Researcher: The target is a CO dehydrogenase flavoprotein C-terminal domain-containing protein from Streptomycetaceae, possibly just one domain of it: MDQDAVMRAKVLLLGANRRVVRGPRGLSAYRVLTGVNPEVYGSKLVKVLVEAGRSPRVAELPQARVALLEEAVAVARGLSPANPYRARMLALAVAALDEEQGASETS

The starting antibody Fv, numbered sequentially along each chain, is: VH: EVQLVQSGAEVKKPGASVKVSCKASGYSFTGGFIYWVRQAPGQGLEWIGEIFILTLTTNFNEKFKSRATLTVDTSTSTAYLELSSLRSEDTAVYYCARFVTMKYWGQGTLVTVSS VL: DIQMTQSPSSLSASVGDRVTITCKASQNIYTLLAWFQQKPGKAPKGLIYSASTLQSGVPSRFSGSGSGTDFTLTISSLQPEDFATYYCQQFWLFPFTFGQGTKVEIK

Predicted complex (target, then binder):
Amino acid sequence: MDQDAVMRAKVLLLGANRRVVRGPRGLSAYRVLTGVNPEVYGSKLVKVLVEAGRSPRVAELPQARVALLEEAVAVARGLSPANPYRARMLALAVAALDEEQGASETS
Amino acid sequence: EVQLVQSGAEVKKPGASVKVSCKASGYSFTGGFIYWVRQAPGQGLEWIGEIFILTLTTNFNEKFKSRATLTVDTSTSTAYLELSSLRSEDTAVYYCARFVTMKYWGQGTLVTVSS
Amino acid sequence: DIQMTQSPSSLSASVGDRVTITCKASQNIYTLLAWFQQKPGKAPKGLIYSASTLQSGVPSRFSGSGSGTDFTLTISSLQPEDFATYYCQQFWLFPFTFGQGTKVEIK
């Protein structure tokens, strides 16, 4: 893991002064930080990934939407059973992914 | 349409290895999970493991971890299961499936291990 | 490993019958359970994910319920194409274990 990238991600999150930093900047930071401390950052990464999969930036990119939601599932699976957010985050990510695939089949 | 097409049936002797392929089509093979499941004749389903294509992260049923290898080739959109040190109890139909809910399954690959 | 126990192991029913299959987990799996249908000589097919959410393309006569350790699959009016073996699978913790299956046979 690149320790300079970890420090830059922490500085970005502190500078934003929010519980959850959303959008591309938050997504980038949480990906880096979840790599070293998934129990602290992973639930936030799941939330931001699901939101990114529903954003206007990927509205016409169904494969990008699916990829973001699949990453959300992978992150949620990586959380400890003792993590109080794991069940909700995993259910959220799975539901979002199935909704996305259901929509493509009914077009 | 999403399709998973597996390699053909294999007959192996005990101690050999087998490599089953699973070619995906109808979606982008740049992310997602490929599950591997097997079913012995007349028996239920047994989960072997999974691979997340984006990171190549694998998770295994401990029963298979020492003998199983999961790989992908993104240039051919193909996932592979290799199972070594085969025994007669490894005789089964081997399935690949896509996705966390396993909505899409390959047709299965019969591997017969006989002395 | 989480053990999944289905009841009954088999049942005989007539077209039009209401069929109920149960699945019990050896520990809390929240709602992280899927149901599958398998016909002889065919690969399994996903029916329900996250205990109660119907997969796209699956007829509305199929429904799922439950949370924690006790789960139910219901077919409200059995059709000729529903004679198959049904499996539950948990995806809370590795390994993702299946129930032993419930065979639904024509009476």
């Amino acid at each position: 893991m690149d320790q300079d990238a970890v420090m830059r991600a922490k500085v970005l999150l502190l500078g934003a002064n929010r519980r959850v930093v959303r959008g591309p900047r938050g997504l980038s930071a949480y990906r880096v930080l979840t790599g070293v401390n998934p129990e602290v950052y992973g639930s936030k990464l799941v939330k931001v990934l699901v939101e990114a999969g529903r954003s206007p930036r990927v509205a016409e990119l169904p494969q990008a939407r699916v990829a973001l939601l699949e990453e959300a599932v992978a992150v949620a699976r990586g959380l400890s059973p003792a993590n109080p957010y794991r069940a909700r985050m995993l259910a959220l990510a799975v539901a979002a992914l199935d909704e996305e695939q259901g929509a493509s089949e009914t077009s | 349409e999403v399709q998973l097409v597996q390699s053909g049936a294999e007959v192996k002797k005990p101690g050999a290895s087998v490599k089953v392929s699973c070619k995906a089509s109808g979606y982008s093979f740049t992310g997602g999970f490929i599950y591997w499941v097997r079913q012995a004749p007349g028996q239920g389903l047994e989960w072997i493991g999974e691979i997340f294509i984006l990171t190549l992260t694998t998770n295994f049923n401990e029963k298979f971890k020492s003998r199983a290898t999961l790989t992908v080739d993104t240039s051919t959109s193909t996932a592979y299961l290799e199972l070594s040190s085969l025994r007669s109890e490894d005789t089964a139909v081997y399935y690949c499936a896509r996705f966390v809910t396993m909505k899409y399954w390959g047709q299965g690959t019969l591997v017969t291990v006989s002395s | 490993d989480i053990q999944m126990t289905q009841s009954p192991s088999s049942l005989s029913a007539s077209v039009g019958d209401r069929v109920t299959i149960t699945c019990k987990a050896s520990q809390n799996i929240y709602t992280l359970l899927a149901w599958f249908q398998q016909k002889p000589g065919k690969a399994p097919k996903g029916l329900i994910y996250s205990a109660s959410t119907l997969q796209s393309g699956v007829p509305s006569r199929f429904s799922g319920s439950g949370s924690g350790t006790d789960f139910t699959l219901t077919i409200s009016s059995l059709q000729p194409e529903d004679f198959a073996t049904y499996y539950c699978q948990q995806f809370w913790l590795f390994p993702f274990t299946f129930g032993q299956g419930t065979k639904v046979e024509i009476k």

What is the site like?

Modeller: It is mostly helical. The target's V73, A87, L90, A91 and V94 offer nonpolar surface, alongside acidic E70, E71 and D98 and basic R77, while P81 and E105 lie in loops. Heavy E50 pairs with target R77, heavy R98 with target E70, and light W92 lies against the target around P81. All structures and binding effects here are computed, not measured, and may be mistaken.

Researcher: With that design as the reference, what does heavy F99L do?

Modeller: Predicted binding is essentially unchanged, so the reference stays. In CDR-H3, leucine rests against target Q101 as phenylalanine does, suggesting that this contact needs no aromatic ring.

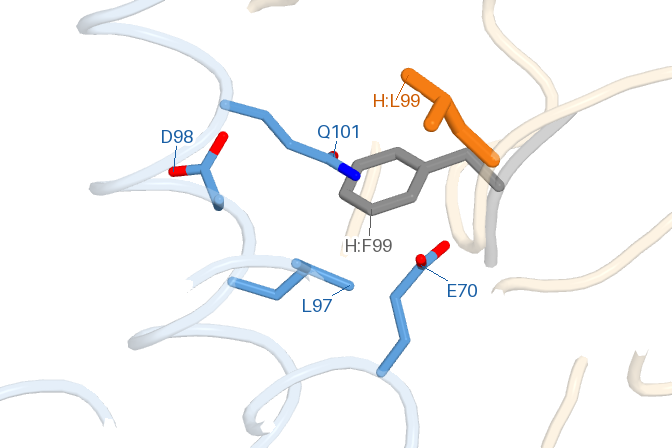
Heavy F99L near target L97, D98 and Q101, with the old side chain gray, the new one orange and target residues blue. The close-ups each come from a single predicted structure, whose polar contacts are dashed; some don't hold up in repeat predictions, and the text doesn't count them.

Researcher: What about light L32F?

Modeller: Predicted affinity increases, and this mutant becomes the reference. The CDR-L1 leucine touches target L90, whereas phenylalanine also reaches A91. The broader ring probably covers this nonpolar stretch of helix better, although heavy V100 loses contact with target V73.

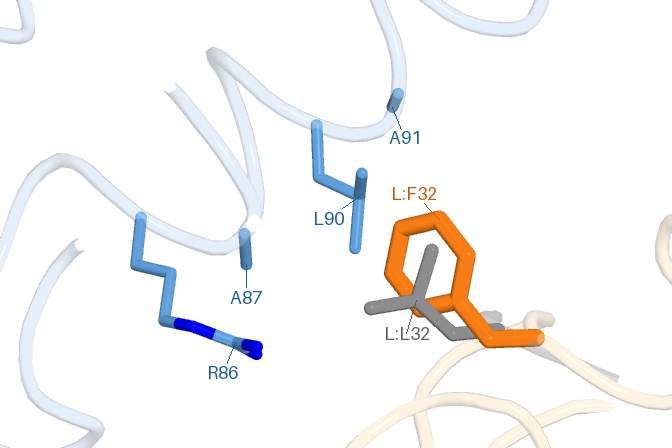
Light L32F with target A87, L90 and A91.

Researcher: How does heavy Y35R fare?

Modeller: It is predicted to diminish binding and is dropped. The CDR-H1 tyrosine hydrogen-bonds to target R77. Arginine gives up that bond and sets one positive charge beside another, which is likely repulsive.

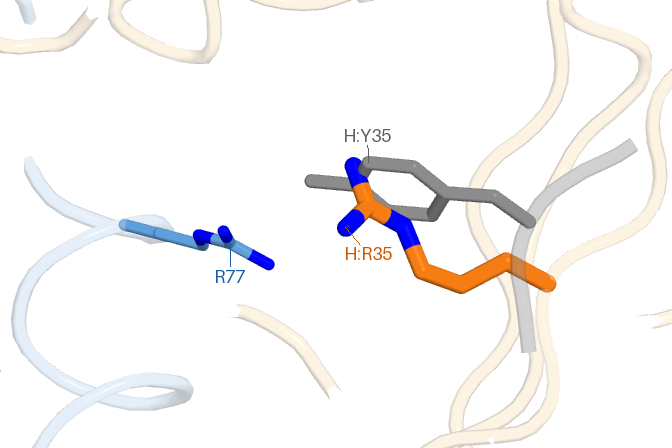
Heavy Y35R with target R77.

Researcher: And light F32I?

Modeller: Predicted affinity is lower, so phenylalanine stays. Isoleucine still meets target L90 and A91, and the heavy chain even gains contacts, so the contacts alone don't explain it. A flat ring may fit this surface better than a branched chain.

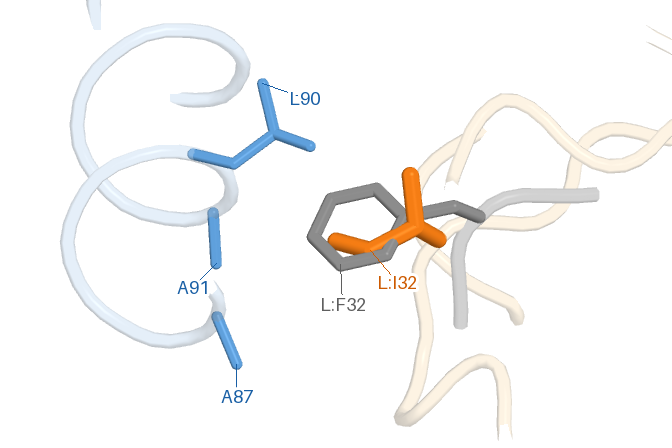
Light F32I with target A87, L90 and A91.

Researcher: What happens with light L93Q?

Modeller: The mutant is inferior by the score and is set aside. Both side chains at this CDR-L3 position touch target P81, but neighbouring light W92 loses target L90. A polar amide may be a poorer partner for proline's hydrocarbon ring.

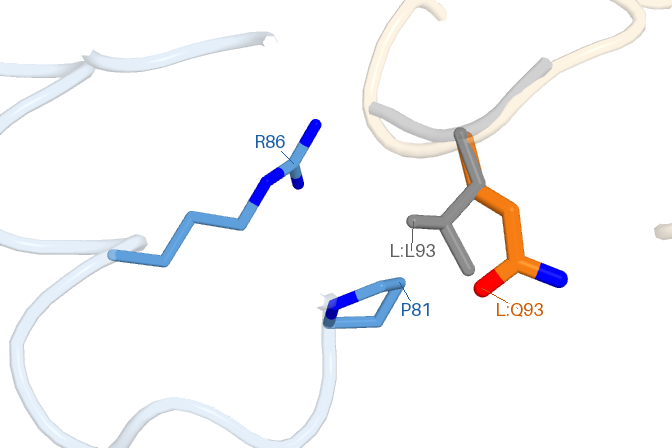
Light L93Q with target P81 and R86.

Researcher: What does heavy L54K do?

Modeller: Predicted binding stays about level, and leucine is retained. In CDR-H2, it only grazes target E71. Lysine forms a salt bridge with E71 but also approaches the target's positive R31, so attraction and repulsion may cancel.

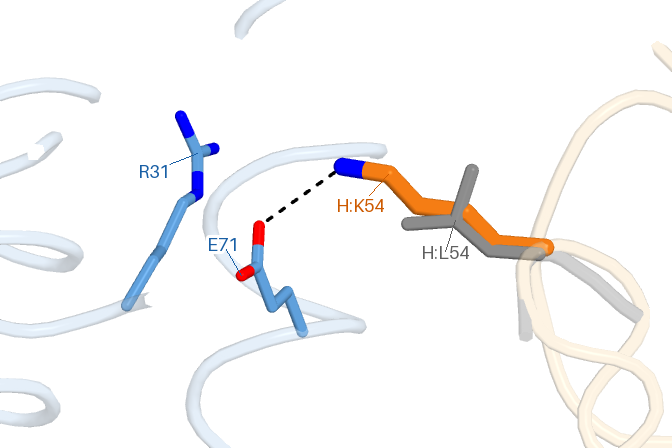
Heavy L54K with target R31 and E71.

Researcher: How about light L93E?

Modeller: Predicted affinity decreases, and the reference stands. Glutamate keeps the contact with target P81 but gains no salt bridge, and heavy V100 loses target L97. Together with the glutamine result, this suggests the position prefers a nonpolar side chain.

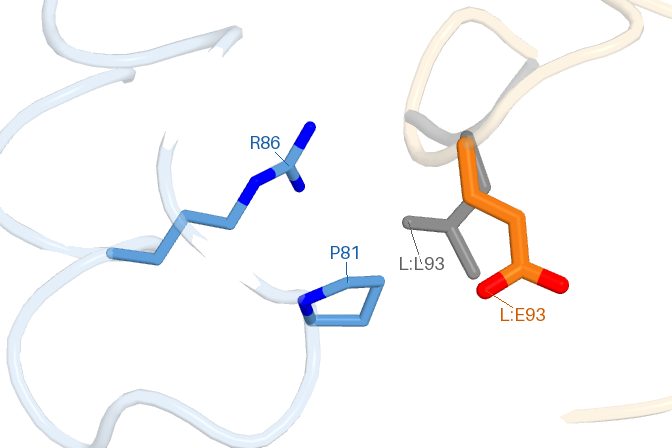
Light L93E with target P81 and R86.

Researcher: And heavy K103R?

Modeller: Predicted affinity hardly moves, so lysine stays. Arginine preserves this CDR-H3 position's salt bridge with target E105 and adds packing against it, while heavy S28 gains a hydrogen bond to target Q63. Neither addition brings an evident benefit.

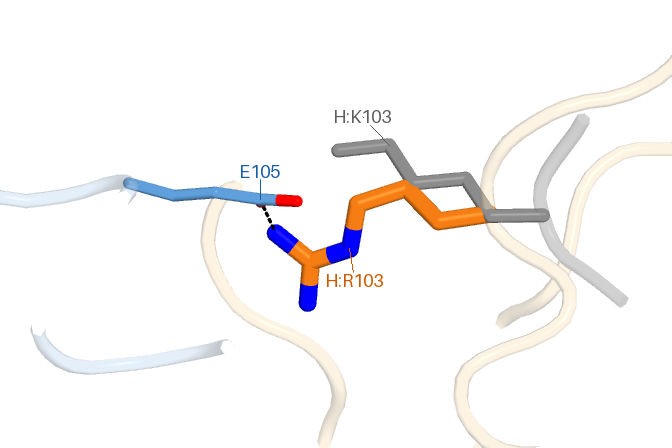
Heavy K103R with target E105.

Researcher: What about heavy K103H?

Modeller: Predicted binding is about the same, and the reference is kept. Histidine makes no lasting target contact, so the salt bridge to target E105 disappears, as does heavy Y104's hydrogen bond to it. Those interactions seem to contribute little, perhaps because a loop glutamate is mobile and well solvated.

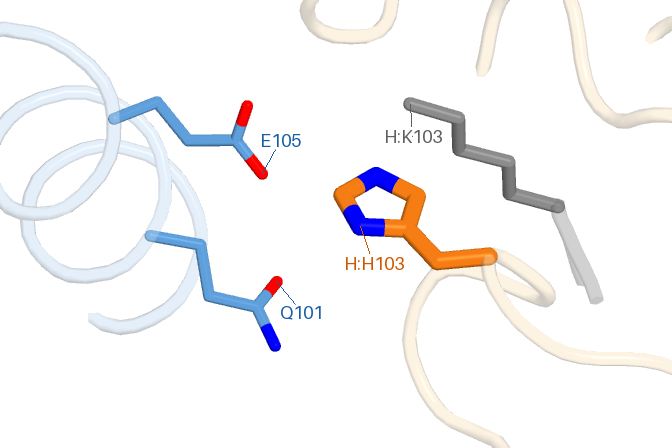
Heavy K103H with target Q101 and E105.

Researcher: How does heavy F99R fare?

Modeller: It is predicted to boost binding and joins light L32F in the reference. In the outgoing reference, phenylalanine only brushes target V73 and R77. Arginine forms salt bridges with target D98 and E105, hydrogen-bonds to the D98 backbone and lies along Q101. Heavy T101 also gains a hydrogen bond to target D98, while heavy K103 loses its bridge to target E105. A long, positive side chain appears to suit this acidic patch, offering what leucine cannot.

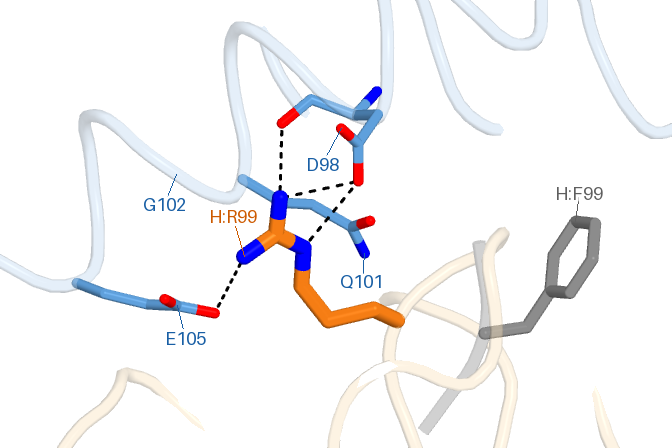
Heavy F99R with target D98, Q101, G102 and E105, the old binder laid onto the new pose.

Researcher: What does light Y49W do?

Modeller: Predicted binding is reduced, so it is not carried forward. Like the framework tyrosine, tryptophan touches and hydrogen-bonds to target D98, and it adds target V94. However, heavy R99 loses both its salt bridge and its hydrogen bond to target D98. The bulkier ring may disturb a more valuable interaction than it creates.

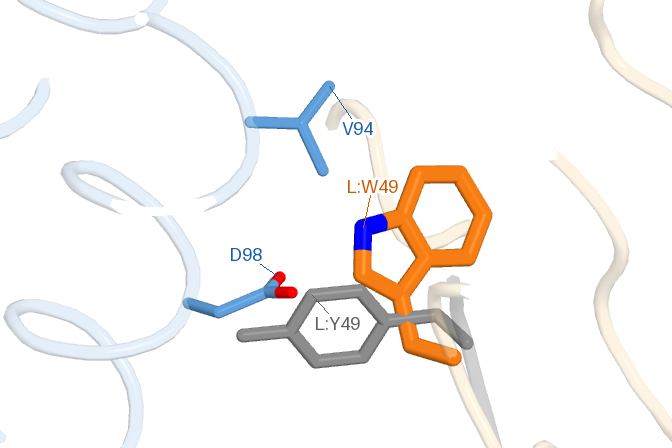
Light Y49W with target V94 and D98, the old binder laid onto the new pose.

Researcher: And light F32N?

Modeller: Predicted affinity falls, and phenylalanine remains. In the current reference, the ring spans target A87, L90 and A91, whereas asparagine scarcely reaches L90. A short polar group presumably leaves that nonpolar patch poorly covered.

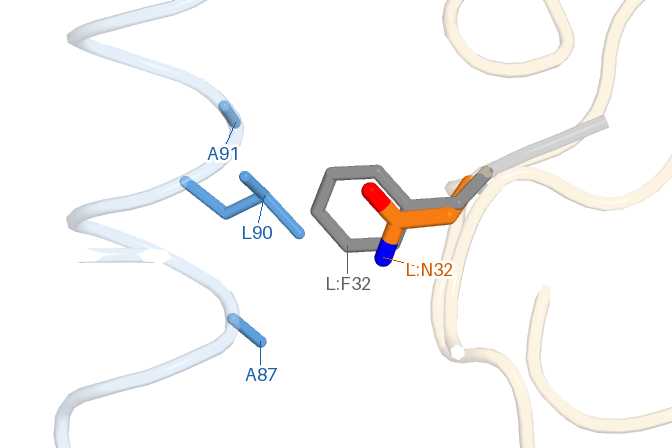
Light F32N with target A87, L90 and A91.

Researcher: What happens with light Y49P?

Modeller: Predicted binding is roughly unchanged, and tyrosine stays. Proline loses the packing and hydrogen bond with target D98 and makes no stable contact instead. The tyrosine's contacts thus look dispensable, which fits the idea that tryptophan's penalty comes from disturbing its surroundings.

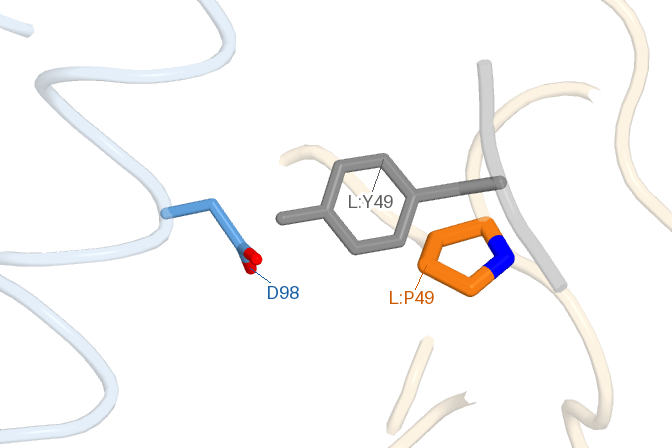
Light Y49P with target D98.

Researcher: How about heavy R99G?

Modeller: This mutant is inferior by the score, so arginine is kept. Glycine loses the contacts with target D98, Q101 and E105. The pose shifts too, with heavy V100 leaving target V94 and heavy F33 leaving target R77. Arginine may help hold the antibody in position, though glycine's flexibility could also contribute.

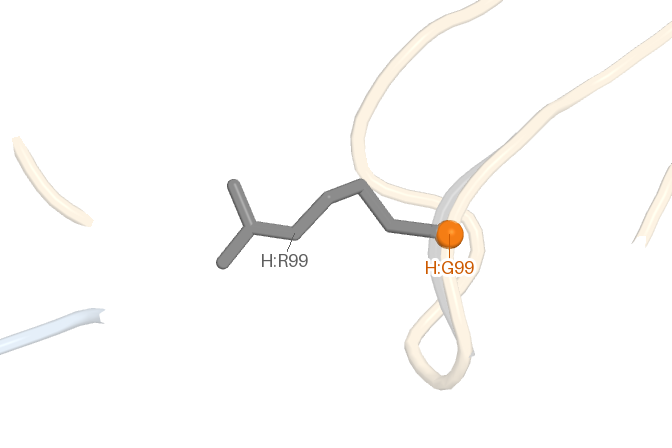
Heavy R99G, the old binder laid onto the new pose, with no target residue near enough to draw.

Researcher: What does light W92I do?

Modeller: Predicted affinity is lower, and the replacement is discarded. The CDR-L3 tryptophan lies across target P81, R86, A87 and L90. Isoleucine retains only the backbone hydrogen bond to R86, and heavy R99 again loses its bonds to target D98. The wide ring probably provides coverage that a smaller side chain cannot.

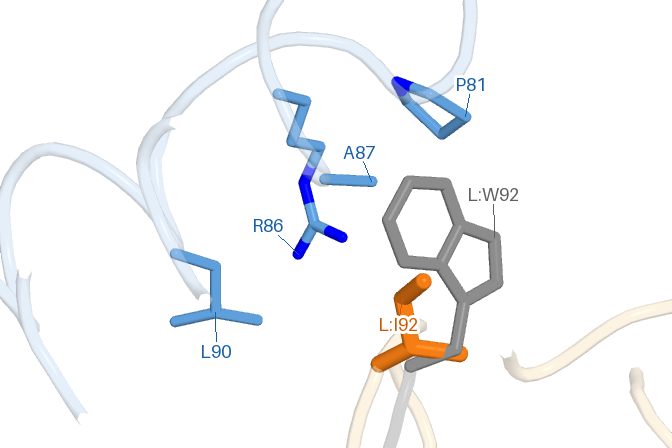
Light W92I with target P81, R86, A87 and L90.

Researcher: And heavy F52R?

Modeller: Predicted binding is improved, making this the new reference. The CDR-H2 phenylalanine rests on target E70 and A74. Arginine gives up A74 but stays against E70 and adds a salt bridge to it. That charge pairing apparently outweighs the lost packing, including that of heavy F33 on target R77.

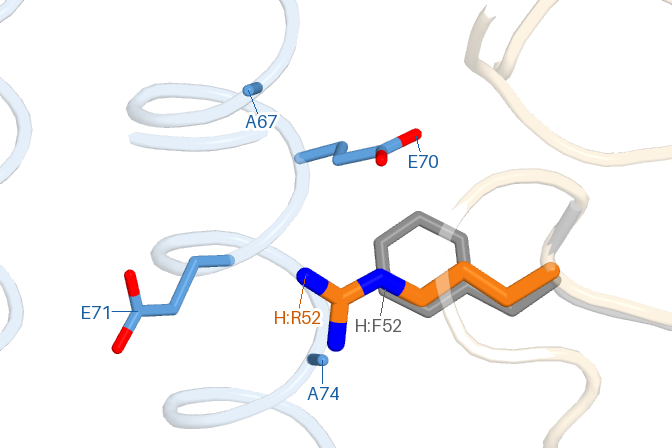
Heavy F52R with target A67, E70, E71 and A74.

Researcher: Which design comes out best overall?

Modeller: The one combining light L32F, heavy F99R and heavy F52R. It is far superior to the start by the score, and its interface is predicted with confidence. Its sequence is: VH: EVQLVQSGAEVKKPGASVKVSCKASGYSFTGGFIYWVRQAPGQGLEWIGEIRILTLTTNFNEKFKSRATLTVDTSTSTAYLELSSLRSEDTAVYYCARRVTMKYWGQGTLVTVSS VL: DIQMTQSPSSLSASVGDRVTITCKASQNIYTFLAWFQQKPGKAPKGLIYSASTLQSGVPSRFSGSGSGTDFTLTISSLQPEDFATYYCQQFWLFPFTFGQGTKVEIK

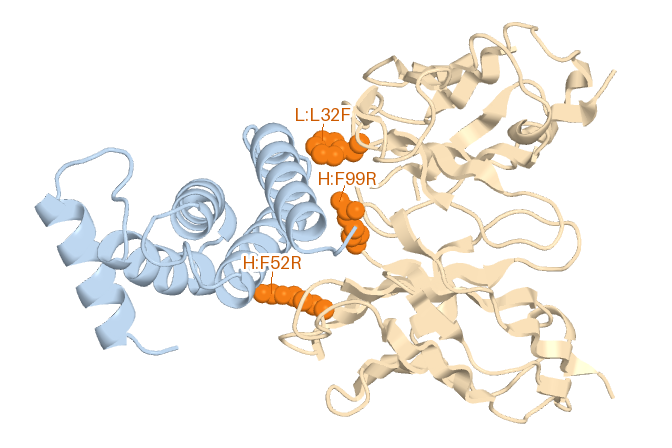
The final complex, with the target pale blue, the binder pale orange and side chains that differ from the start as orange spheres.

Researcher: What does this target want from a binder?

Modeller: The predictions favor arginines facing its acidic patches: heavy R99 at target D98 and E105, and heavy R52 at target E70. They also favor broad aromatic rings, light F32 and light W92, over the target surface from P81 to A91, and nonpolar light L93 beside target P81. At target R77, they favor heavy Y35's hydrogen bond over a positive charge. Heavy E50 pairs with that same arginine, and heavy V100 covers target V73, V94 and L97, though neither is tested by replacement.

They argue against smaller side chains at light 32 and 92, polar ones at light 93, glycine at heavy 99 and tryptophan at light 49. A salt bridge alone does not guarantee higher predicted affinity: heavy 103 tolerates losing one, and lysine at heavy 54 gains one to no clear effect, with a like charge close by.